Designing a minibinder against Acinetobacter TolA

A histidine on a strand of Acinetobacter TolA lies at the heart of this site, with small and aliphatic side chains nearby and lysines and arginines farther out. The binder is a helical minibinder of 94 residues. Every structure and outcome here is a prediction from a structural model, plausible but untested by experiment.

Target sequence: MIHKLLTLIILLSPLSYAENINITIPSTSIPQGISLERYNQLHLAYQRKAFAEKAGTHVEVAAKAKTVIDEDRSEKVRSDAQKVNAKAEAAAKARAERDAYQAKALVEQKVREDAANKKAEARKIASSAKRDFESKIINAWKIPDGFTEKKATAHIPLSNNGDVLSIVVATTEPQLRAGIEQAVRSAAPYPMPSDPEARSQARSFTASFTVK

Starting binder: SDEDEEDAAVNRFAEEAARRAVERGEVEEPGEMVIAFWQAVEAARDQGLSVDDMIEELEEQLEAADPDDEELRSKLRVLIRMFREFREYKRAQA

Here is the predicted structure of the unmutated complex.
Amino acid sequence: MIHKLLTLIILLSPLSYAENINITIPSTSIPQGISLERYNQLHLAYQRKAFAEKAGTHVEVAAKAKTVIDEDRSEKVRSDAQKVNAKAEAAAKARAERDAYQAKALVEQKVREDAANKKAEARKIASSAKRDFESKIINAWKIPDGFTEKKATAHIPLSNNGDVLSIVVATTEPQLRAGIEQAVRSAAPYPMPSDPEARSQARSFTASFTVK
Amino acid sequence: SDEDEEDAAVNRFAEEAARRAVERGEVEEPGEMVIAFWQAVEAARDQGLSVDDMIEELEEQLEAADPDDEELRSKLRVLIRMFREFREYKRAQA
């Protein structure tokens, strides 16, 4: 016969992510100083004055050139540092966005897991209620003679209050059908769970009967 | 309540659809098909499946069924028809 396994749901969602970004800041090389030439003392008094005046002029030009070079190096170092900082900020932002995405995914998974757990707990409560329903029907059972070993199945949709909405019995034996219907109605109302999800599941009640 | 009315309406539909299957000579006794229909409706509600999803699942089960098990295959065909009729019934209510 057709069973509760008519519908299958396959859920495949293995998600696991862990990523870290390491940023290494490179060091900058600095050029070395320049060797100086040494000259003999030549024509000390007169050449020293002219040479010192000329050398003083060269020192001034060299000092201005060094200042310009130092300023250019300072701007390049500052610009390079700003680029490194911008890359670090972009990497930190990307990491934060990835972490936020992963956190959102974990929350969504937790919500799905909690919903599944609540549904599973409701299923346990509904099953317990259905066992109580079966006991009530058995206690109300008055079996006519002559039905030993006969089988029947019944579906009994219930209201939220446990009242019988209808009784559908699958049997070819009219007297057995009537006996089952009488027992089911006599056992009403059925004690419904207070939990709404469990109550919804318990409303759809199927029982199998075998007369011994 | 609205749930009680809906379930009563579903049961009336299932009984009428099963009776039509008996009239067509597809089954001898309607109760079995009404119960099978309800079991499928319960599975759909539990799993959040639409009527179209249920029809597709039942068609897959018919395709997978033992070709020599004509009793099962016949019952699956009736159940598929009941769900197709149920789909039209629901559309008429919209």

At the start, the binder's helix 1 reaches TolA's Asn160, Ser166 and Arg203, while helix 2 lies across TolA's His155 and its neighbors. All substitutions are in the binder. Each variant is built on and compared with the current lead, initially the starting design.

1. Glu15Leu, Glu29Val and Glu42Gln remove three acidic groups. Glu15 in helix 1 grazes TolA's Val168, Glu29 in a loop forms a salt bridge with its Arg177, and Glu42 in helix 2 hydrogen-bonds to its Ser204. The calculation disfavors the variant and finds no reliable binding arrangement. Valine cannot pair with arginine, which is a plausible cost, but the three effects cannot be separated.

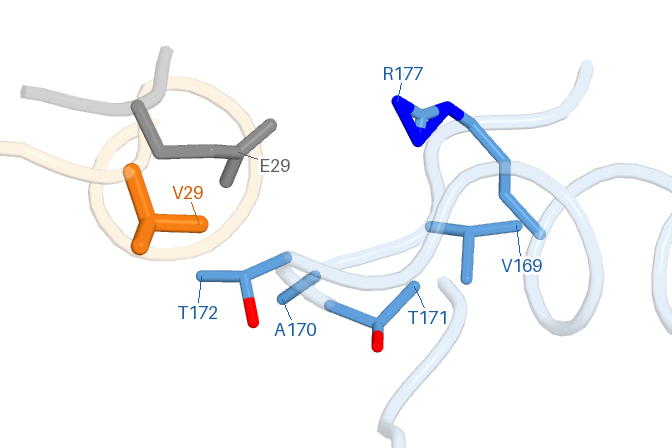
Glu29Val near TolA's Arg177 and Val169 to Thr172, with the old side chain gray, the new one orange and target residues blue. Throughout, dashed lines are the polar contacts of just the one model drawn; the text follows the consensus of the predictions, so the two can differ.

2. Glu3Asp and Asn11Leu in helix 1 come with Gly31Glu in helix 2. Glu3 engages TolA's Asn160 and Arg203, Asn11 hydrogen-bonds to its Ser166, and Gly31 just reaches its Val168 to Ala170. Predicted affinity decreases, again without a dependable model of the complex. Leucine's side chain cannot hydrogen-bond, and glutamate may crowd a nonpolar surface; either could contribute.

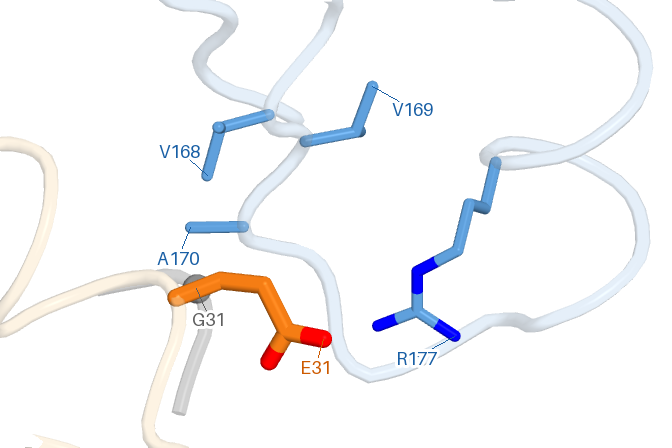
Gly31Glu beside TolA's Val168, Val169, Ala170 and Arg177.

3. Ala40Gly and Ala43Glu in helix 2 join Lys75Gln in helix 4. None of the old residues contacts TolA consistently. The combination is predicted to be beneficial and becomes the current lead. The binder repositions, yet the new side chains find no stable partners either, so direct contacts do not explain the gain.

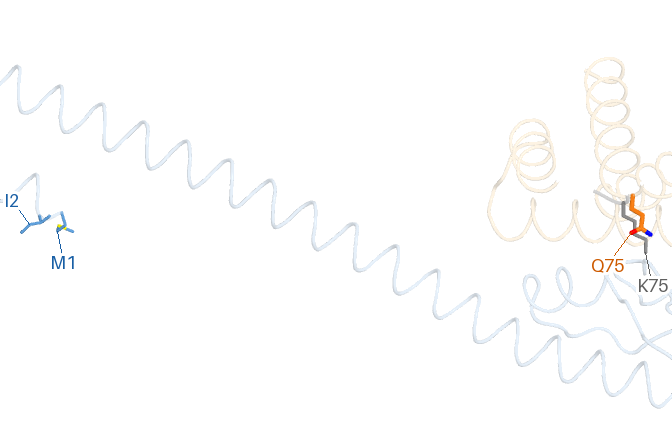
Lys75Gln with TolA's Met1 and Ile2.

4. Asp7Trp and Glu15Arg alter helix 1, and Trp38Leu alters helix 2. Asp7 forms a salt bridge with TolA's Arg203, Glu15 brushes its Val168, and Trp38 lies against its His155. The modelled interaction gets weaker. Trp7 meets TolA's Pro157, Arg15 bonds to the backbone of its Ile167, and Leu38 still touches the histidine. However, the binder's Glu3, Asp4 and Asp46 each give up a polar interaction. Those losses, or leucine's smaller face against the histidine ring, may outweigh the new contacts.

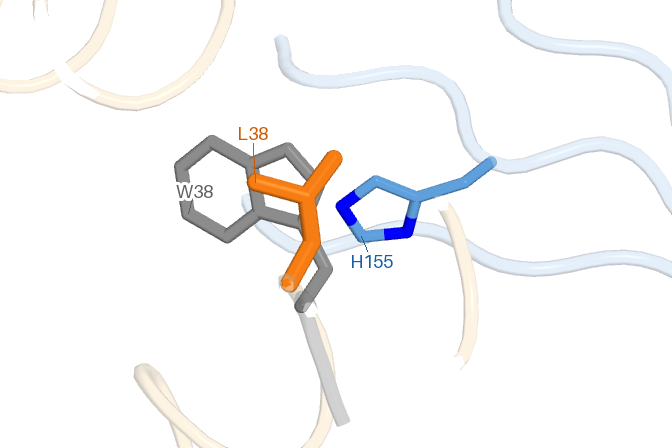
Trp38Leu at TolA's His155, with the old binder overlaid on the new pose.

5. Asp7Phe alone replaces the aspartate paired with TolA's Arg203. The calculation favors it, and it enters the current lead. The phenyl ring settles among TolA's Pro157, Leu165, Arg203 and Ser204, and the binder's Glu15 now rests against TolA's Val168. Covering this partly nonpolar patch probably returns more than an exposed salt bridge does, even though the binder's Asp46 also loses its pairing with TolA's Lys119.

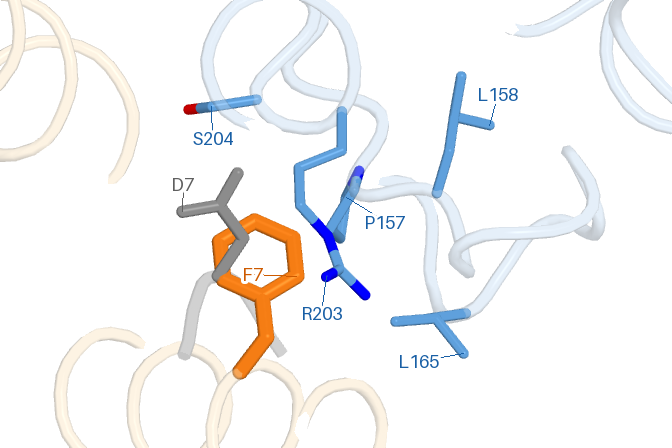
Asp7Phe among TolA's Pro157, Leu165, Arg203 and Ser204, with the old binder overlaid on the new pose.

6. Gly40Arg, Glu43Asp and Arg45Pro all fall in helix 2. Gly40 skims TolA's Ile9 and Glu43 now hydrogen-bonds to its Ser13. Arg45 makes a backbone hydrogen bond to TolA's Lys119 and lies against its Gln201, close to the like charge of its Lys130. The set is predicted to be deleterious. Pro45 keeps only the backbone bond, Arg40 and Asp43 have no lasting partners, and the displaced binder loses nonpolar contacts with TolA's N-terminus. Proline may also distort the helix.

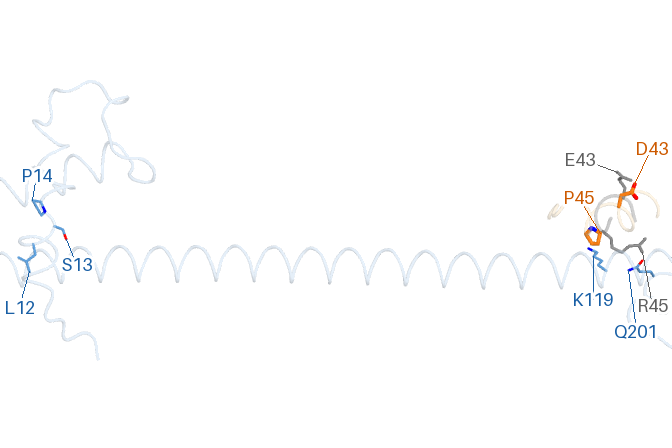
Arg45Pro and Glu43Asp with TolA's Ser13, Lys119 and Gln201.

7. Ala14Ile in helix 1 is paired with Gln47Glu in helix 2. Ala14 has no regular partner, while Gln47 hydrogen-bonds to the backbone of TolA's Leu12. Predicted affinity increases, making this the current lead. Neither new residue holds a contact, but the binder moves, shedding some contacts with TolA's N-terminus, and its Glu42 gains a salt bridge with TolA's Lys130. The benefit may come from this reseating and cannot be assigned to either substitution.

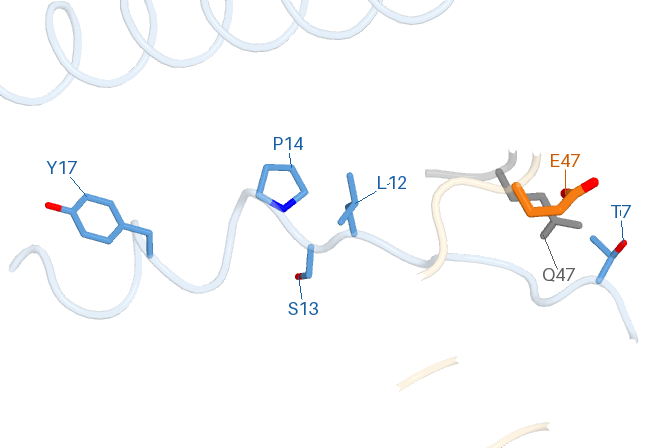
Gln47Glu near TolA's Leu12, Ser13 and Pro14.

8. Leu49Ile changes a loop residue that has no stable contact in the current lead. It is predicted to be neutral and is not kept. Despite some movement of the binder, isoleucine also finds no partner, so the altered branching probably has little to act on.

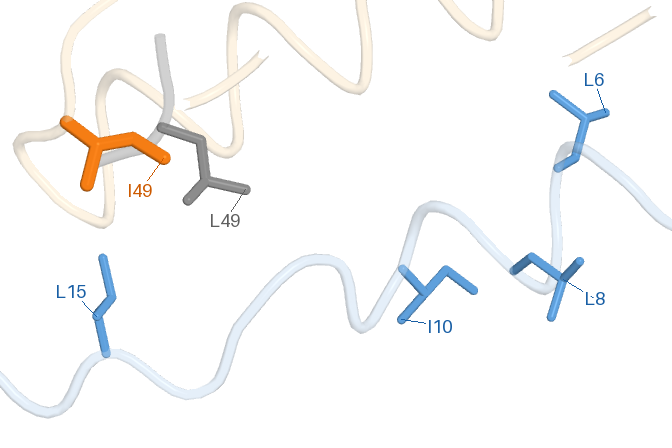
Leu49Ile with TolA's Leu6, Leu8, Ile10 and Leu15.

9. Glu3Asp returns, this time with Glu43Gln. Glu3 hydrogen-bonds to TolA's Asn160, and Glu43 no longer has a consistent partner. Predicted affinity is essentially unchanged, and the current lead stays. Asp3 keeps the hydrogen bond and adds a salt bridge to TolA's Arg203, while Gln43 meets its Ile9 as the binder resettles. These additions bring no evident gain, though the shorter acid seems acceptable in this background.

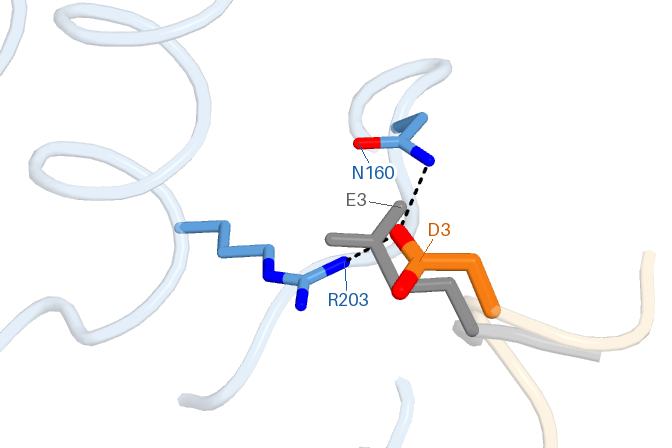
Glu3Asp beside TolA's Asn160 and Arg203.

10. Gln61Asn shortens a helix 3 side chain that makes no persistent contact with TolA. The calculation shows no preference, and the substitution is dropped. Asparagine is equally unengaged, as might be expected of a conservative exchange outside the interface.

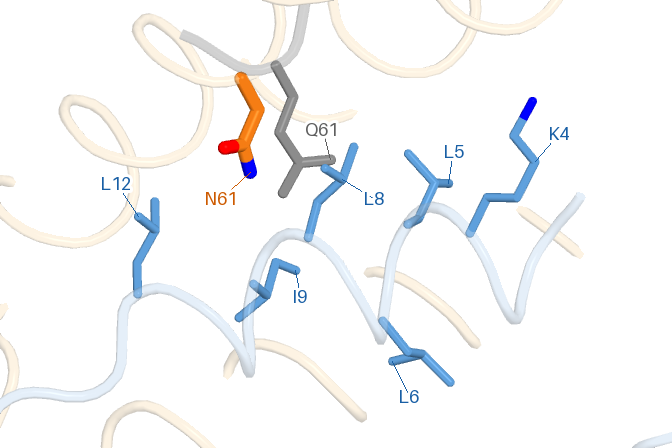
Gln61Asn with TolA's Leu5, Leu8, Ile9 and Leu12.

11. Glu43Ser and Leu49Val shrink side chains in helix 2 and the following loop, neither steadily touching TolA. The modelled interaction is about as strong as before, so the current lead stands. The binder shifts, but the smaller residues remain unpartnered, suggesting that neither position needs bulk.

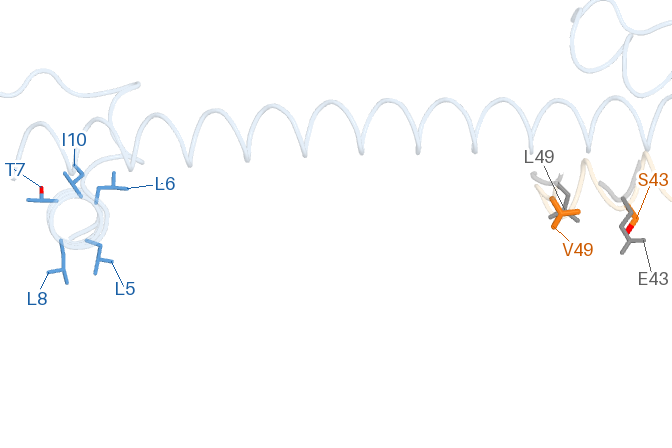
Glu43Ser and Leu49Val with TolA's Leu5 to Leu8 and Ile10.

12. Gly31Trp and Arg45Leu in helix 2 come with Gln61Met in helix 3. Gly31 sits close to TolA's Val168 to Ala170, Arg45 engages its Lys119 and Gln201, and Gln61 is free. The variant is disfavored by the calculation. Trp31 presses against TolA's Val169 and Ala170 and Met61 reaches its Leu5, but Leu45 only brushes its Arg123. The binder moves, and its Glu29 parts from TolA's Arg177. The bulky indole may push that loop away, although the losses at position 45 could matter as much.

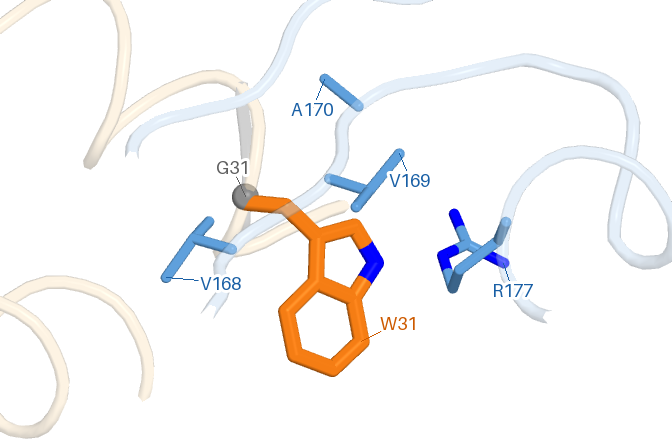
Gly31Trp by TolA's Val168 to Ala170 and Arg177, with the old binder overlaid on the new pose.

13. Phe7His is combined with Glu43Ala. Phe7 occupies the patch formed by TolA's Pro157, Leu165, Arg203 and Ser204, and Glu43 is unpartnered. The pair is predicted to be neutral and is not adopted. His7 covers the same residues except the serine and hydrogen-bonds to the arginine's backbone. That bond may compensate for a smaller, more polar ring.

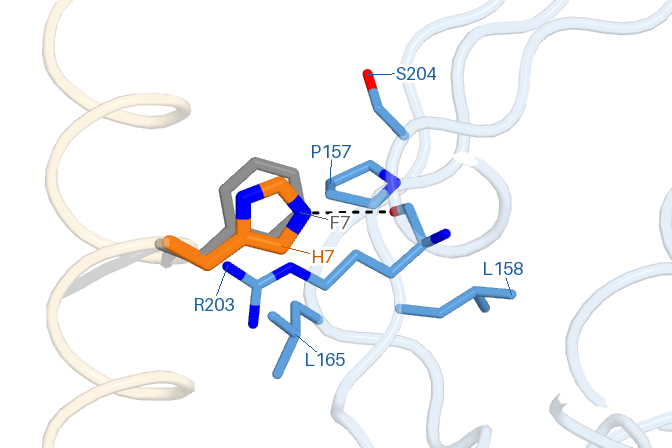
Phe7His among TolA's Pro157, Leu165, Arg203 and Ser204.

14. Glu57Gln removes a charge from helix 3, at a position now without a stable contact. Predicted affinity holds level, leaving the current lead in place. Gln57 only grazes TolA's Leu12, and with no salt bridge at stake the charge appears dispensable.

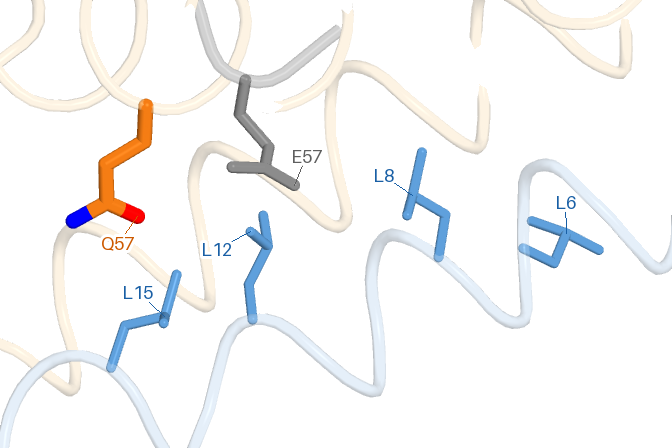
Glu57Gln with TolA's Leu6, Leu8, Leu12 and Leu15.

15. Glu42Lys, Arg45Tyr and Glu47Arg rework helix 2. Glu42 pairs with TolA's Lys130, Arg45 contacts its Lys119 and Gln201, and Glu47 is free. The modelled interaction is neither clearly stronger nor weaker, and the variant is set aside. Lys42 forfeits the salt bridge, and Arg47 skims TolA's Ile10. Tyr45 preserves the arginine's contacts, leans on TolA's Lys119 and hydrogen-bonds to its Glu197. These gains may offset the lost bridge, or the bridge may contribute little.

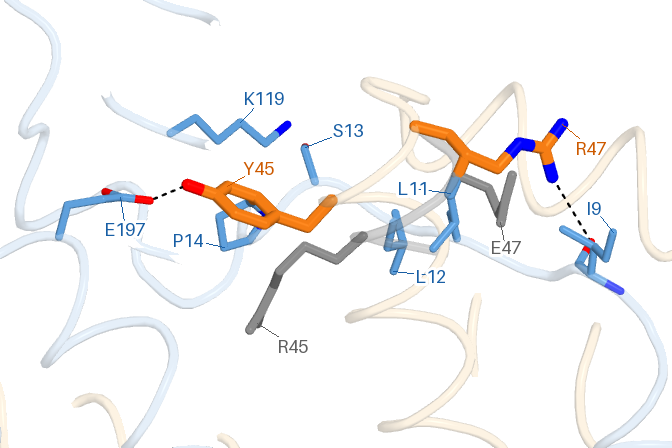
Arg45Tyr and Glu47Arg with TolA's Leu12, Ser13, Lys119 and Glu197.

16. Phe7Met accompanies Gln39Val in helix 2. Phe7 fills the patch at TolA's Pro157, and Gln39 lightly touches its Thr206. Predicted affinity decreases. Met7 keeps most of the ring's neighbors but not TolA's Ser204, and Val39 meets TolA's Leu6. The binder slides, gaining contacts with the target's N-terminus while its Glu15 and Glu29 lose their bonds to TolA's Ser166 and Arg177. A flexible methionine may anchor helix 1 less well, or the helix-disfavoring valine may be responsible.

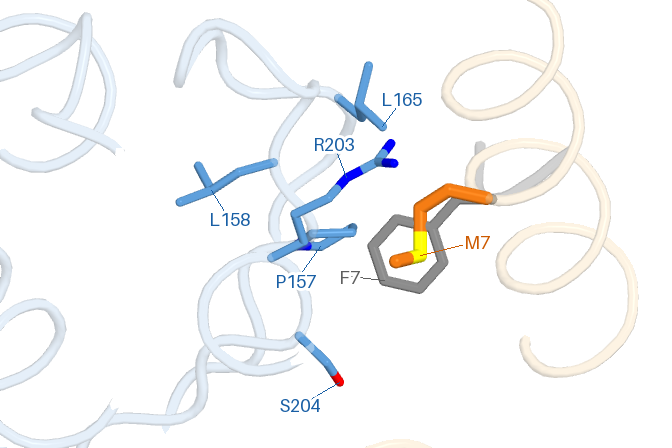
Phe7Met among TolA's Pro157, Leu165, Arg203 and Ser204.

17. Phe7Tyr is joined by Leu58His in helix 3. Phe7 sits among TolA's Pro157, Leu165, Arg203 and Ser204, while Leu58 has no steady contact. The calculation rates the variant level with the current lead, which is retained. Tyr7 preserves the ring's contacts and adds a hydrogen bond to the serine, and His58 remains unengaged. The hydroxyl may merely exchange water for a protein partner.

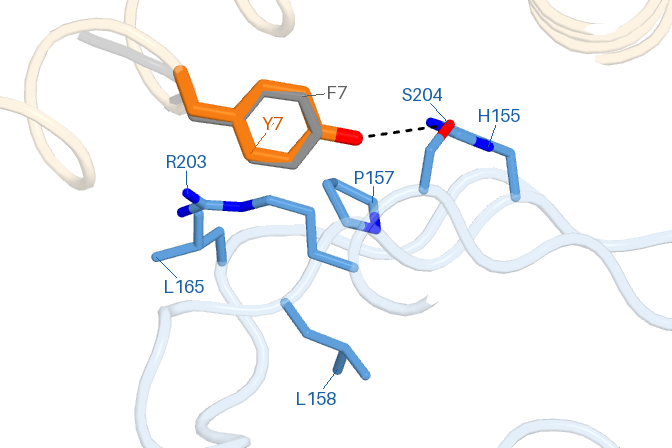
Phe7Tyr with TolA's His155, Pro157, Leu165, Arg203 and Ser204.

The best design is variant 7, carrying Asp7Phe, Ala14Ile, Ala40Gly, Ala43Glu, Gln47Glu and Lys75Gln. It is predicted to bind far better than the starting design, with a confidently modelled interface.

Final binder: SDEDEEFAAVNRFIEEAARRAVERGEVEEPGEMVIAFWQGVEEARDEGLSVDDMIEELEEQLEAADPDDEELRSQLRVLIRMFREFREYKRAQA

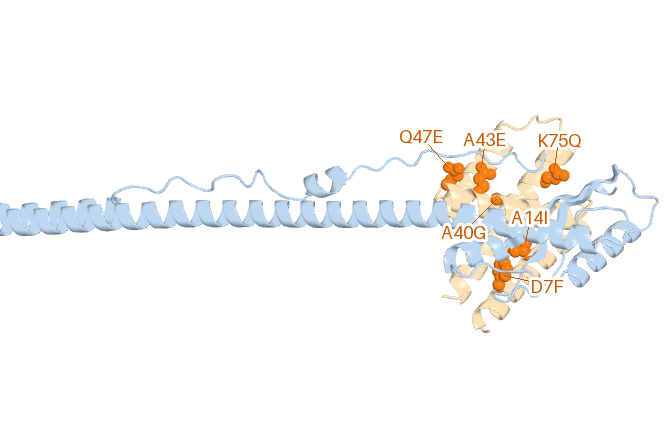
The final complex, with TolA pale blue, the binder pale orange and side chains that differ from the start as orange spheres.

The predictions favor an aromatic ring at binder position 7, against TolA's Pro157, Leu165 and Arg203. Phenylalanine is the only substitution shown to help on its own. Variants with tyrosine or histidine match it, whereas those with tryptophan or methionine, accompanied by other substitutions, are disfavored. Helix 2 supplies the remaining nonpolar core: Val34 against TolA's Val168, Ile35 against its Thr153, Ala154 and Ala170, and Trp38 against its His155.

Polar groups surround this core in the model. The binder's Glu3 and Asp4 hydrogen-bond to TolA's Asn160, Asn11 to its His155, and Glu15 to its Ser166. The binder's acids at 29, 42 and 46 pair with TolA's Arg177, Lys130 and Arg123, respectively. Every variant that loses the Glu29 bridge is disfavored, while the Glu42 bridge seems replaceable. Position 45 appears to suit a long arginine or tyrosine that reaches TolA's Gln201.

The calculations argue against enlarging Gly31 or placing proline or leucine at 45, though these substitutions appear only in combinations. Binder positions 43, 49, 57 and 58 seem tolerant, and added contacts with TolA's hydrophobic N-terminus bring no consistent predicted benefit.